A helical minibinder against pyrrolidone-carboxylate peptidase

The binder covered a patch of strands and loops on pyrrolidone-carboxylate peptidase from Pyrococcus horikoshii. The strands supplied a largely hydrophobic floor, the loops added a tyrosine, a methionine, an arginine and several acidic residues, and a helix contributed another arginine.

Target sequence: MKILLTGFEPFGGDDKNPTMDIVEALSERIPEVVGEILPVSFKRAREKLLKVLDDVRPDITINLGLAPGRTHISVERVAVNMIDARIPDNDGEQPKDEPIVEGGPAAYFATIPTREIVEEMKKNGIPAVLSYTAGTYLCNFAMYLTLHTSATKGYPKIAGFIHVPYTPDQVLEKKNTPSMSLDLEIKGVEIAIRVAQSALHSSQLR

Starting binder sequence: SKSSLTEEQREALKEEERRIEDQMLNKYFDALQNSKGFKDILRIIEEFQKGIAALWAEYDALFAQ

In silico complex, binder last:
């Protein structure tokens, strides 16, 4: 069973992105995990994500992103076929009112067990919530592309997106900004991986 | 202390909130699939976000009884 876990490089003036640390930790800890870091560039992320999906052909894909200002880990339920970039990407491109996939469906559901993941995180003392929009920037873009590949190519078999808050070291100079320890974020994403593994394994035994 | 919910009442509220959330999600997804362009998609997202926030606020108040 192969698991592709992706994170993002820093953007928007931040000098770090905790999803890189989460990907590194879990790819070292879990032999089935292949970790990849996506650039914050619509062109380069499209190329890299599609290539990695084709090379790895994972059973499970979980994309990670940083959500500044959130108090909880957010497990995303829906991706939309739309780019509406509020800021330029790291290559200076700012697409607006564009489809992610021309002619693709307007939306996809995440296919990882999103509610079970949130409930298991909560049982383990990790603040988590379901979320119903991943935005219209790189995070939604990666989620949609992954789900579209799943629907059209058959890999990954199940996929979803998880947003994580800032870590405390990122908010030392940011007044009234929530954060979550990196250890809790790593544990939360590990729980998501384990619940997704169990759900896929159970469906294959039927 | 006299107004605390029982465990059974708390579970019933959680189940009802989940049921309503799932109904809202299905309507949201259908609306997105039938959308008439990008402005319509943004409007559908915004309306859903307002609705789900209102649901969560309602149930947070019920849990606080």
């Amino acid at each position: 069973m192969k698991i592709l876990l992706t994170g993002f490089e820093p953007f928007g003036g931040d000098d770090k992105n905790p999803t890189m640390d989460i990907v590194e930790a879990l790819s070292e800890r879990i032999p089935e995990v292949v970790g990849e870091i996506l650039p914050v560039s619509f062109k380069r992320a499209r190329e890299k994500l599609l290539k990695v999906l084709d090379d790895v052909r994972p059973d499970i894909t979980i994309n990670l992103g940083l959500a500044p200002g959130r108090t909880h880990i957010s497990v995303e339920r829906v991706a939309v076929n739309m780019i509406d970039a509020r800021i330029p990407d790291n290559d200076g491109e700012q697409p607006k009112d564009e489809p992610i996939v021309e002619g693709g469906p307007a939306a996809y559901f995440a296919t990882i067990p999103t509610r079970e993941i949130v409930e298991e995180m909560k049982k383990n003392g990790i603040p988590a919530v379901l979320s119903y929009t991943a935005g219209t920037y790189l995070c939604n873009f990666a989620m949609y592309l992954t789900l579209h590949t799943s629907a059209t190519k058959g890999y990954p078999k199940i996929a979803g997106f998880i947003h994580v808050p800032y870590t405390p070291d990122q908010v030392l100079e940011k007044k009234n900004t929530p954060s979550m320890s990196l250890d809790l974020e790593i544990k939360g994403v590990e729980i998501a991986i384990r619940v997704a593994q169990s759900a896929l394994h159970s469906s294959q035994l039927r | 202390s006299k107004s605390s919910l029982t465990e059974e009442q708390r579970e019933a509220l959680k189940e009802e909130e989940r049921r309503i959330e799932d109904q809202m999600l299905n309507k949201y997804f259908d609306a997105l699939q039938n959308s008439k362009g990008f402005k319509d998609i943004l409007r559908i997202i915004e309306e859903f976000q307002k609705g789900i926030a209102a649901l969560w606020a309602e149930y947070d108040a019920l849990f606080a009884q």

The 65-residue binder met this surface with two helices. On helix 1, R18, E21 and D22 faced the target's R115, with D22 also reaching R77, while L25, Y28, F29 and L32 lay over the strands. On helix 2, F38, I41 and L42 gathered around the target's M82, and I45, F48, Q49 and I52 followed the loop carrying Y132 and T133. All structures and binding effects described here were computed, not measured. Each step was made on the current lead, the best design up to that point, and compared with it.

1. As a result of F29S, in helix 1, a great deal of predicted affinity was lost. The phenylalanine had rested against the target's A107, Y108 and F109, whereas serine reached only F109. The binder's D22 also lost its salt bridge to R77, and Y28 came away from Y132, although W56 gained contact there. A small polar side chain probably left the hydrophobic floor poorly covered, and the starting design remained the current lead.

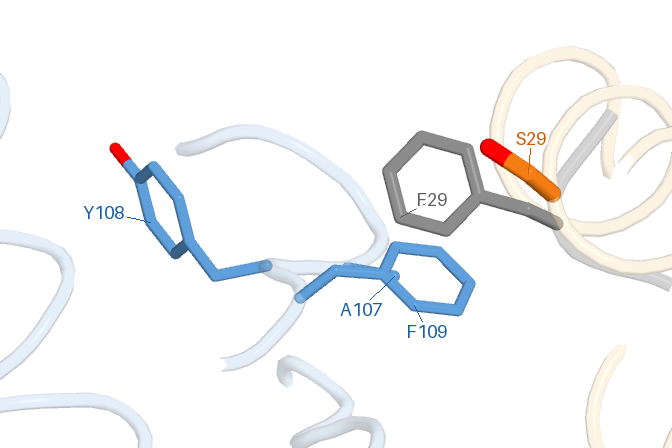
The F29S swap, with the old side chain in gray, the new one in orange and target residues A107, Y108 and F109 in blue. Each close-up shows one of several predicted models, with close polar atoms joined by dashes; the text goes by what most predictions agree on, which may be fewer bonds.

2. The binder was changed by F29V, and what followed was a severe impairment of modelled binding. Valine kept the target's F109 and picked up V78, but gave up A107 and Y108. Farther off, the binder's F38 slipped from E98 and P99 toward D84. In this background, hydrophobic character alone apparently could not replace the reach of the ring, and the swap was dropped.

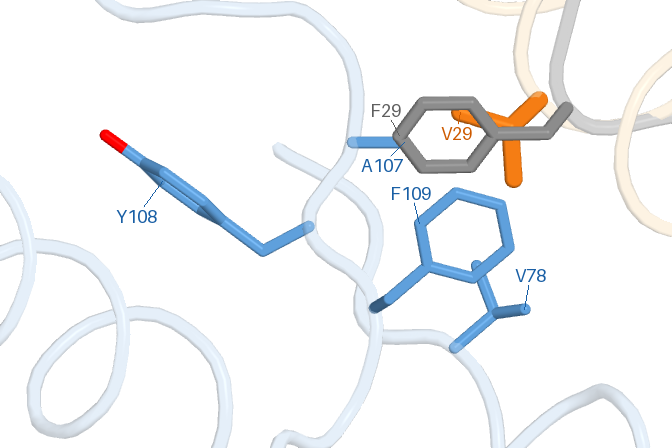
F29V beside target residues V78, A107, Y108 and F109.

3. In the variant combining F29V with F48M, Q49D and W56Y on helix 2, the computed interaction was greatly weakened. V29 touched only the target's F109, M48 stayed on Y132, D49 scarcely reached T133, and Y56 settled against V129. The binder's Q33 also lost its hydrogen bonds to the backbone of A106 and A107. F29V had been costly alone, but the share of each swap could not be separated, and none was kept.

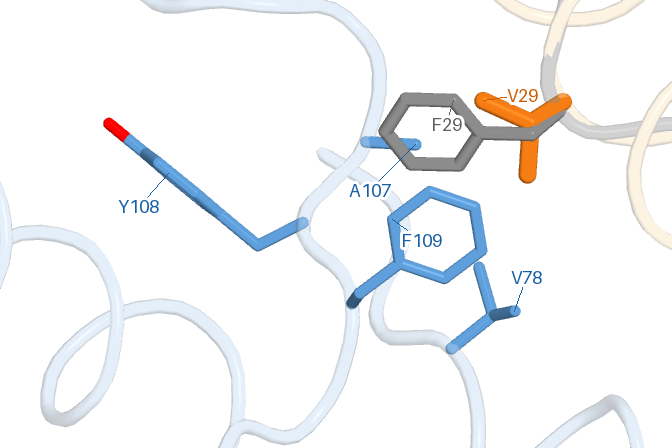
F29V in the combined variant, with target residues V78, A107, Y108 and F109.

4. Adding I52E to helix 2 was predicted to make binding much weaker. Isoleucine had lain against the ring of the target's Y132. The glutamate variant could not be placed reliably, so its contacts were unknown. A plausible reading is that a carboxylate, which is costly to strip of water, made a poor partner for the aromatic surface. I52 stayed.

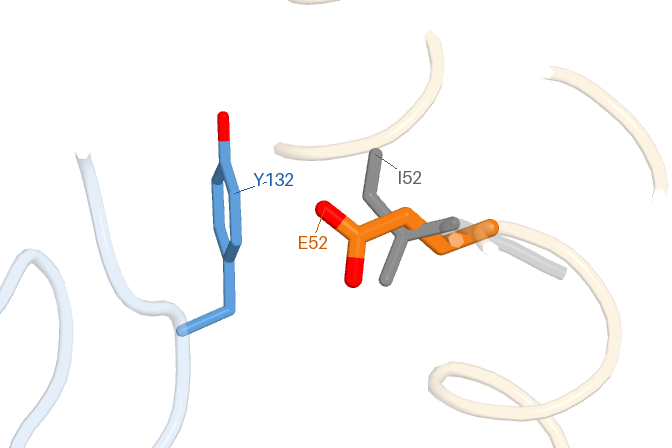
I52E next to the target's Y132.

5. With R18N, in helix 1, a little predicted affinity was gained. Arginine had leaned on the target's R115, bringing positive charges close together. Asparagine kept the contact and formed a hydrogen bond to R115. Trading repulsion for a neutral polar partner may explain the small benefit, and this variant became the current lead.

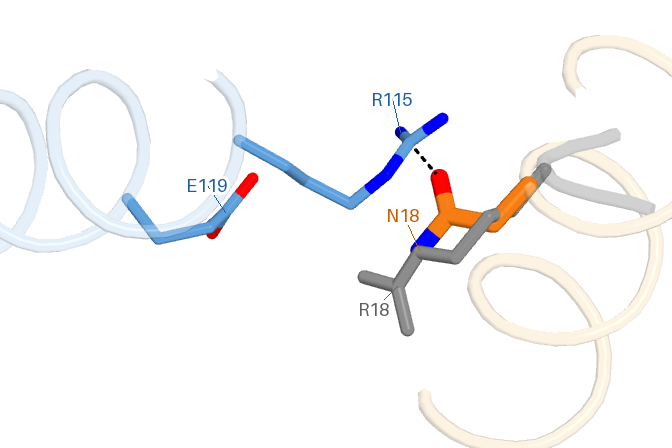
R18N with target residues R115 and E119.

6. The binder was changed by F29V, I41M, L42H and E58K together, and a slight enhancement of modelled binding followed. V29 lay on the target's A107 and F109, M41 kept M82 but let go of V80, and position 58 had no lasting contact before or after. Where leucine had met only M82, H42 also touched D84 and hydrogen-bonded to D97, a sensible match for these acidic loops. Elsewhere, the binder's Y28 left V78 and Y132, while L25 reached V78 and W56 reached Y132. This step alone could not assign credit, and all four swaps passed into the current lead.

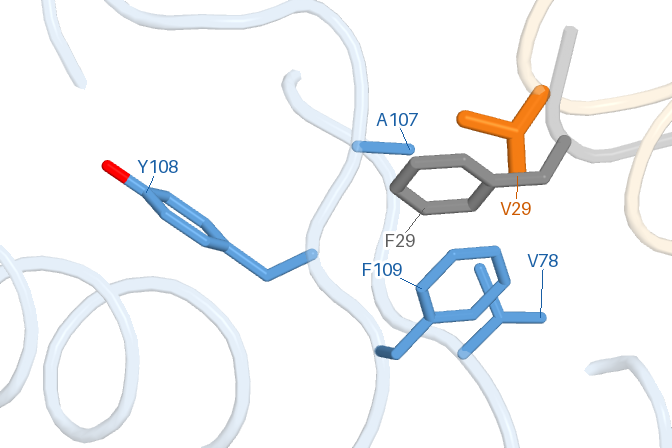
F29V, one of this step's swaps, with target residues V78, A107, Y108 and F109.

7. In the N18R variant, the computed interaction was essentially preserved. Restoring arginine brought back the like-charge approach to the target's R115 and removed the side-chain hydrogen bond, but a backbone hydrogen bond and the packing survived. Taken with step 5, this suggested that the preference for asparagine was weak and depended on the background. The current lead kept N18.

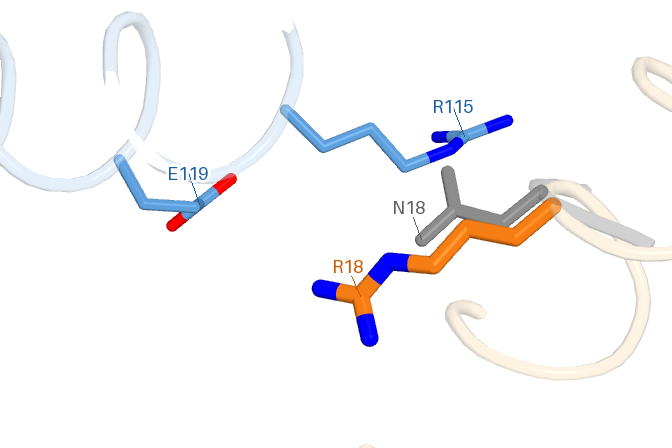
N18R with target residues R115 and E119.

8. Putting Q49M into helix 2 was predicted to make binding little different. Glutamine had rested on the target's T133, and methionine touched Y132 as well. The added nonpolar contact brought no evident return, perhaps because other binder residues already covered that tyrosine. The swap was not carried forward.

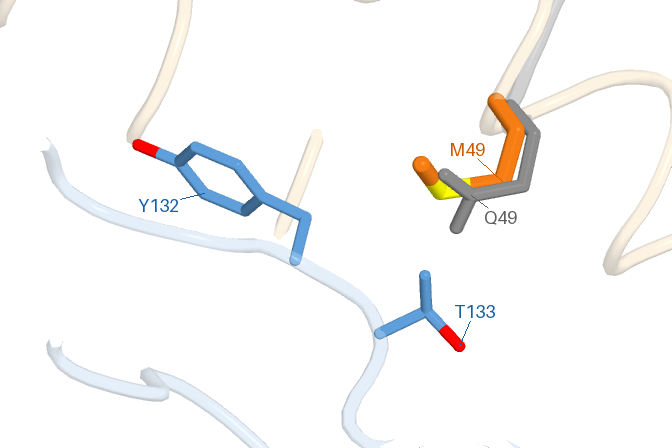
Q49M beside target residues Y132 and T133.

9. As a result of Q49E, predicted affinity was neither appreciably gained nor lost. Glutamate sat on the target's T133 as the similarly shaped glutamine had. The binder's H42 gained a hydrogen bond to D84, while E21 lost its salt bridge to R115. Position 49 thus seemed to accept long side chains whether polar, nonpolar or acidic, and Q49 stayed.

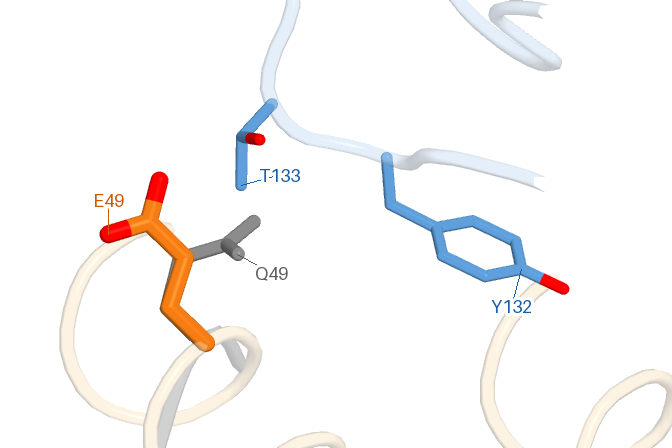
Q49E beside target residues Y132 and T133.

10. Helix 1 was changed by Q33N, with no net effect on modelled binding. Glutamine had both touched the target's A106 and hydrogen-bonded to its backbone. Asparagine, shorter by a methylene, lost the packing but kept the bond, which suggested that the amide was the useful part. The current lead was unchanged.

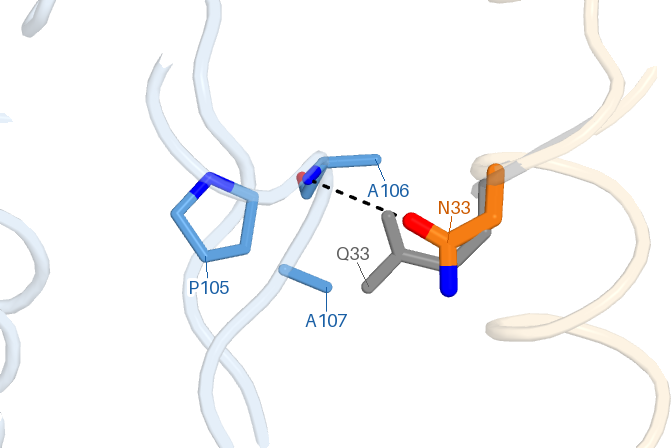
Q33N with target residues P105, A106 and A107.

11. In the F38N variant, the computed interaction was weakened sharply. This phenylalanine of helix 2 had spread across the target's M82, D97, E98 and P99. Asparagine held on to M82 and D97 and bonded to the D97 backbone, but no longer reached E98 or P99. New hydrogen bonds from the binder's Q33 and H42 did not rescue it. The loop probably needed a broad nonpolar face against it, as proline often pairs well with aromatic rings, and F38 was retained.

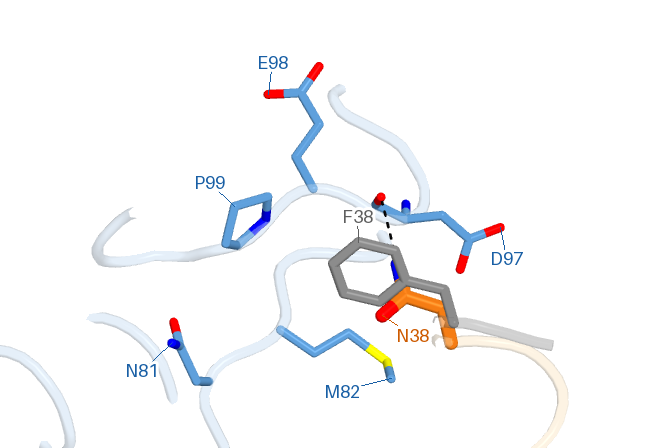
F38N among target residues N81, M82, D97, E98 and P99.

12. Introducing H42L, a return to the starting residue, was predicted to make binding far weaker. Leucine kept the target's M82 but lost the contact with D84 and the hydrogen bond to D97. Helix 1 contacts also shifted, with Y28 regaining V78 and V29 leaving A107. This reversal isolated one swap from step 6 and showed that histidine mattered in that background, probably through its polar fit to the aspartates. It may also explain why V29 was tolerated there but not in step 2. H42 stayed.

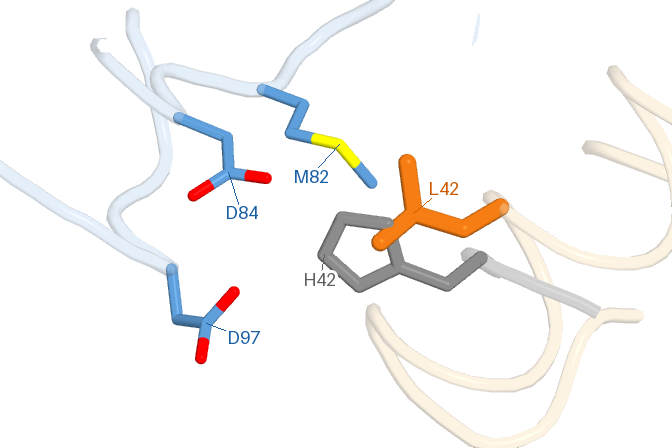
H42L with target residues M82, D84 and D97.

13. As a result of D22T, in helix 1, predicted affinity was lost. Aspartate had formed salt bridges with the target's R77 and R115, whereas the uncharged threonine only grazed them. A new contact between the binder's W56 and the target's L130 did not make up the difference. The arginines most likely favored a negative charge here, and the swap was set aside.

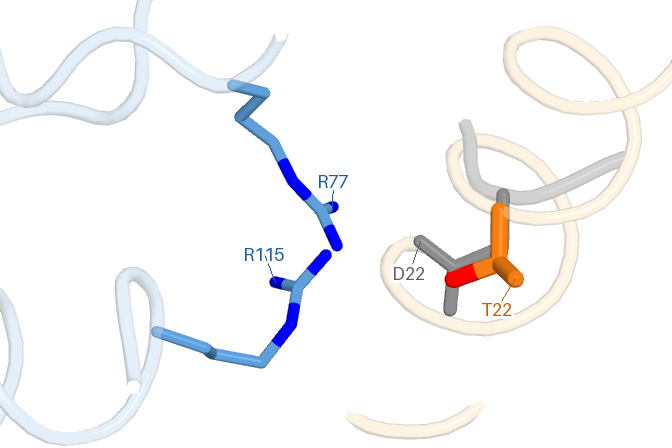
D22T with target residues R77 and R115.

14. The binder was changed by Q33L, and modelled binding was impaired. Leucine moved onto the target's P105 and had no side-chain donor for the A106 backbone. Nearby, A107 exchanged its contact with the binder's V29 for one with L32. Since asparagine had kept the hydrogen bond without penalty, its loss was the likeliest cause. Q33 remained.

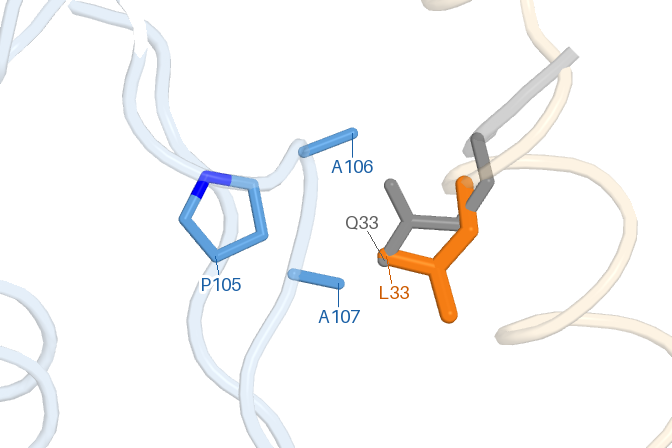
Q33L with target residues P105, A106 and A107.

15. In the L32W variant, the computed interaction was severely weakened. This leucine of helix 1 had only brushed the target, while tryptophan pressed on V80, M82 and A106 and hydrogen-bonded to the A106 backbone. On helix 2, however, F38 lost the target's E98 and P99, and H42 lost M82. The bulky indole seemed to win its own contacts by displacing more valuable ones, and it was not kept.

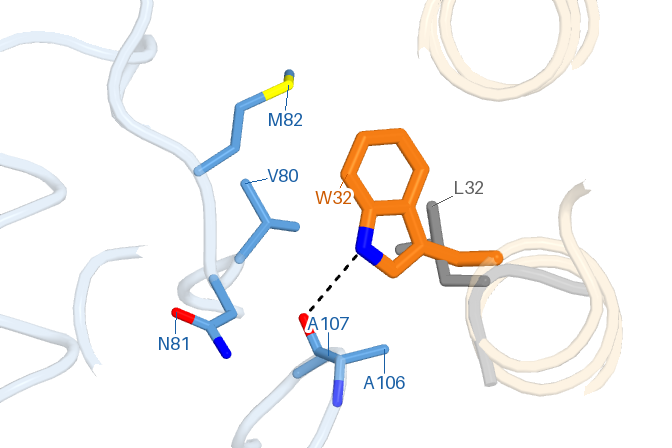
L32W among target residues V80, N81, M82, A106 and A107.

16. Adding W56V to helix 2 was predicted to leave binding about the same. Tryptophan had lain against the target's V129 and Y132, and valine made no persistent contact. Either that packing contributed little, or a new hydrogen bond from the binder's H42 to D84 offset its loss. The current lead kept W56.

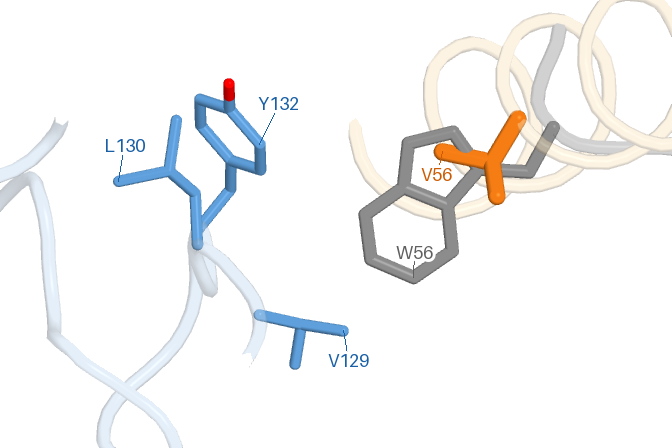
W56V near target residues V129, L130 and Y132.

17. As a result of L25A, in helix 1, predicted affinity was gained. Leucine had touched the target's R77, V78, F109 and Y132, and alanine kept only F109 and Y132. Around it, the binder's Y28 and V29 closed onto V78, and E21 moved its salt bridge from R115 to R77, while V29 left A107 and Q49 stopped packing against T133. The smaller side chain may have let the helix settle more comfortably on the strands. This variant became the current lead.

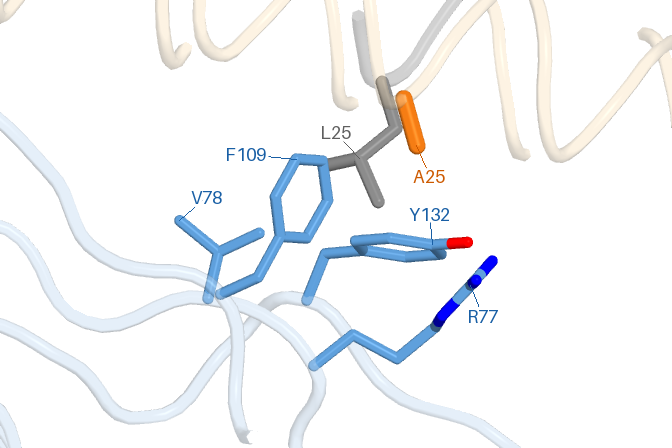
L25A with target residues R77, V78, F109 and Y132.

The best design overall was the one from step 17. It carried R18N, L25A, F29V, I41M, L42H and E58K, its modelled interface was a confident one, and it was predicted to bind far better than the start.

Final binder sequence: SKSSLTEEQREALKEEENRIEDQMANKYVDALQNSKGFKDMHRIIEEFQKGIAALWAKYDALFAQ

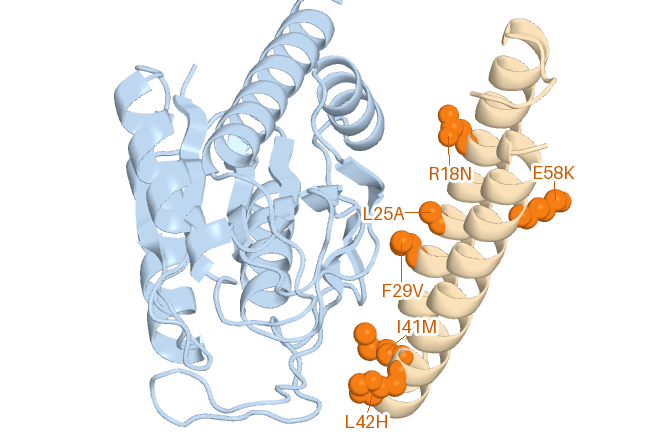
The whole final complex, with the target in pale blue, the binder in pale orange and the side chains that differ from the start as orange spheres.

On helix 1, the predictions favored an acid at position 22 to meet the target's R77 and R115, and an amide at 33 to bond to the A106 backbone. A neutral polar residue at 18 was at most mildly preferred. Over the strands, fit appeared to count for more than bulk: alanine did better than leucine at 25, and leucine far better than tryptophan at 32. Position 29 needed its phenylalanine in the starting background, and valine served only in designs that also had H42.

On helix 2, they favored an aromatic ring at 38 against the target's M82 and the loop from D97 to P99, histidine at 42 beside D84 and D97, and a hydrophobic residue at 52 on Y132. Positions 49 and 56 tolerated the single swaps tried, while 41, 48 and 58 were never varied alone. The changes to avoid, by these predictions, were putting an acid at 52, shrinking 29 or 38 to a small polar residue, removing the charge at 22 or the hydrogen bonding at 33 or 42, and crowding position 32.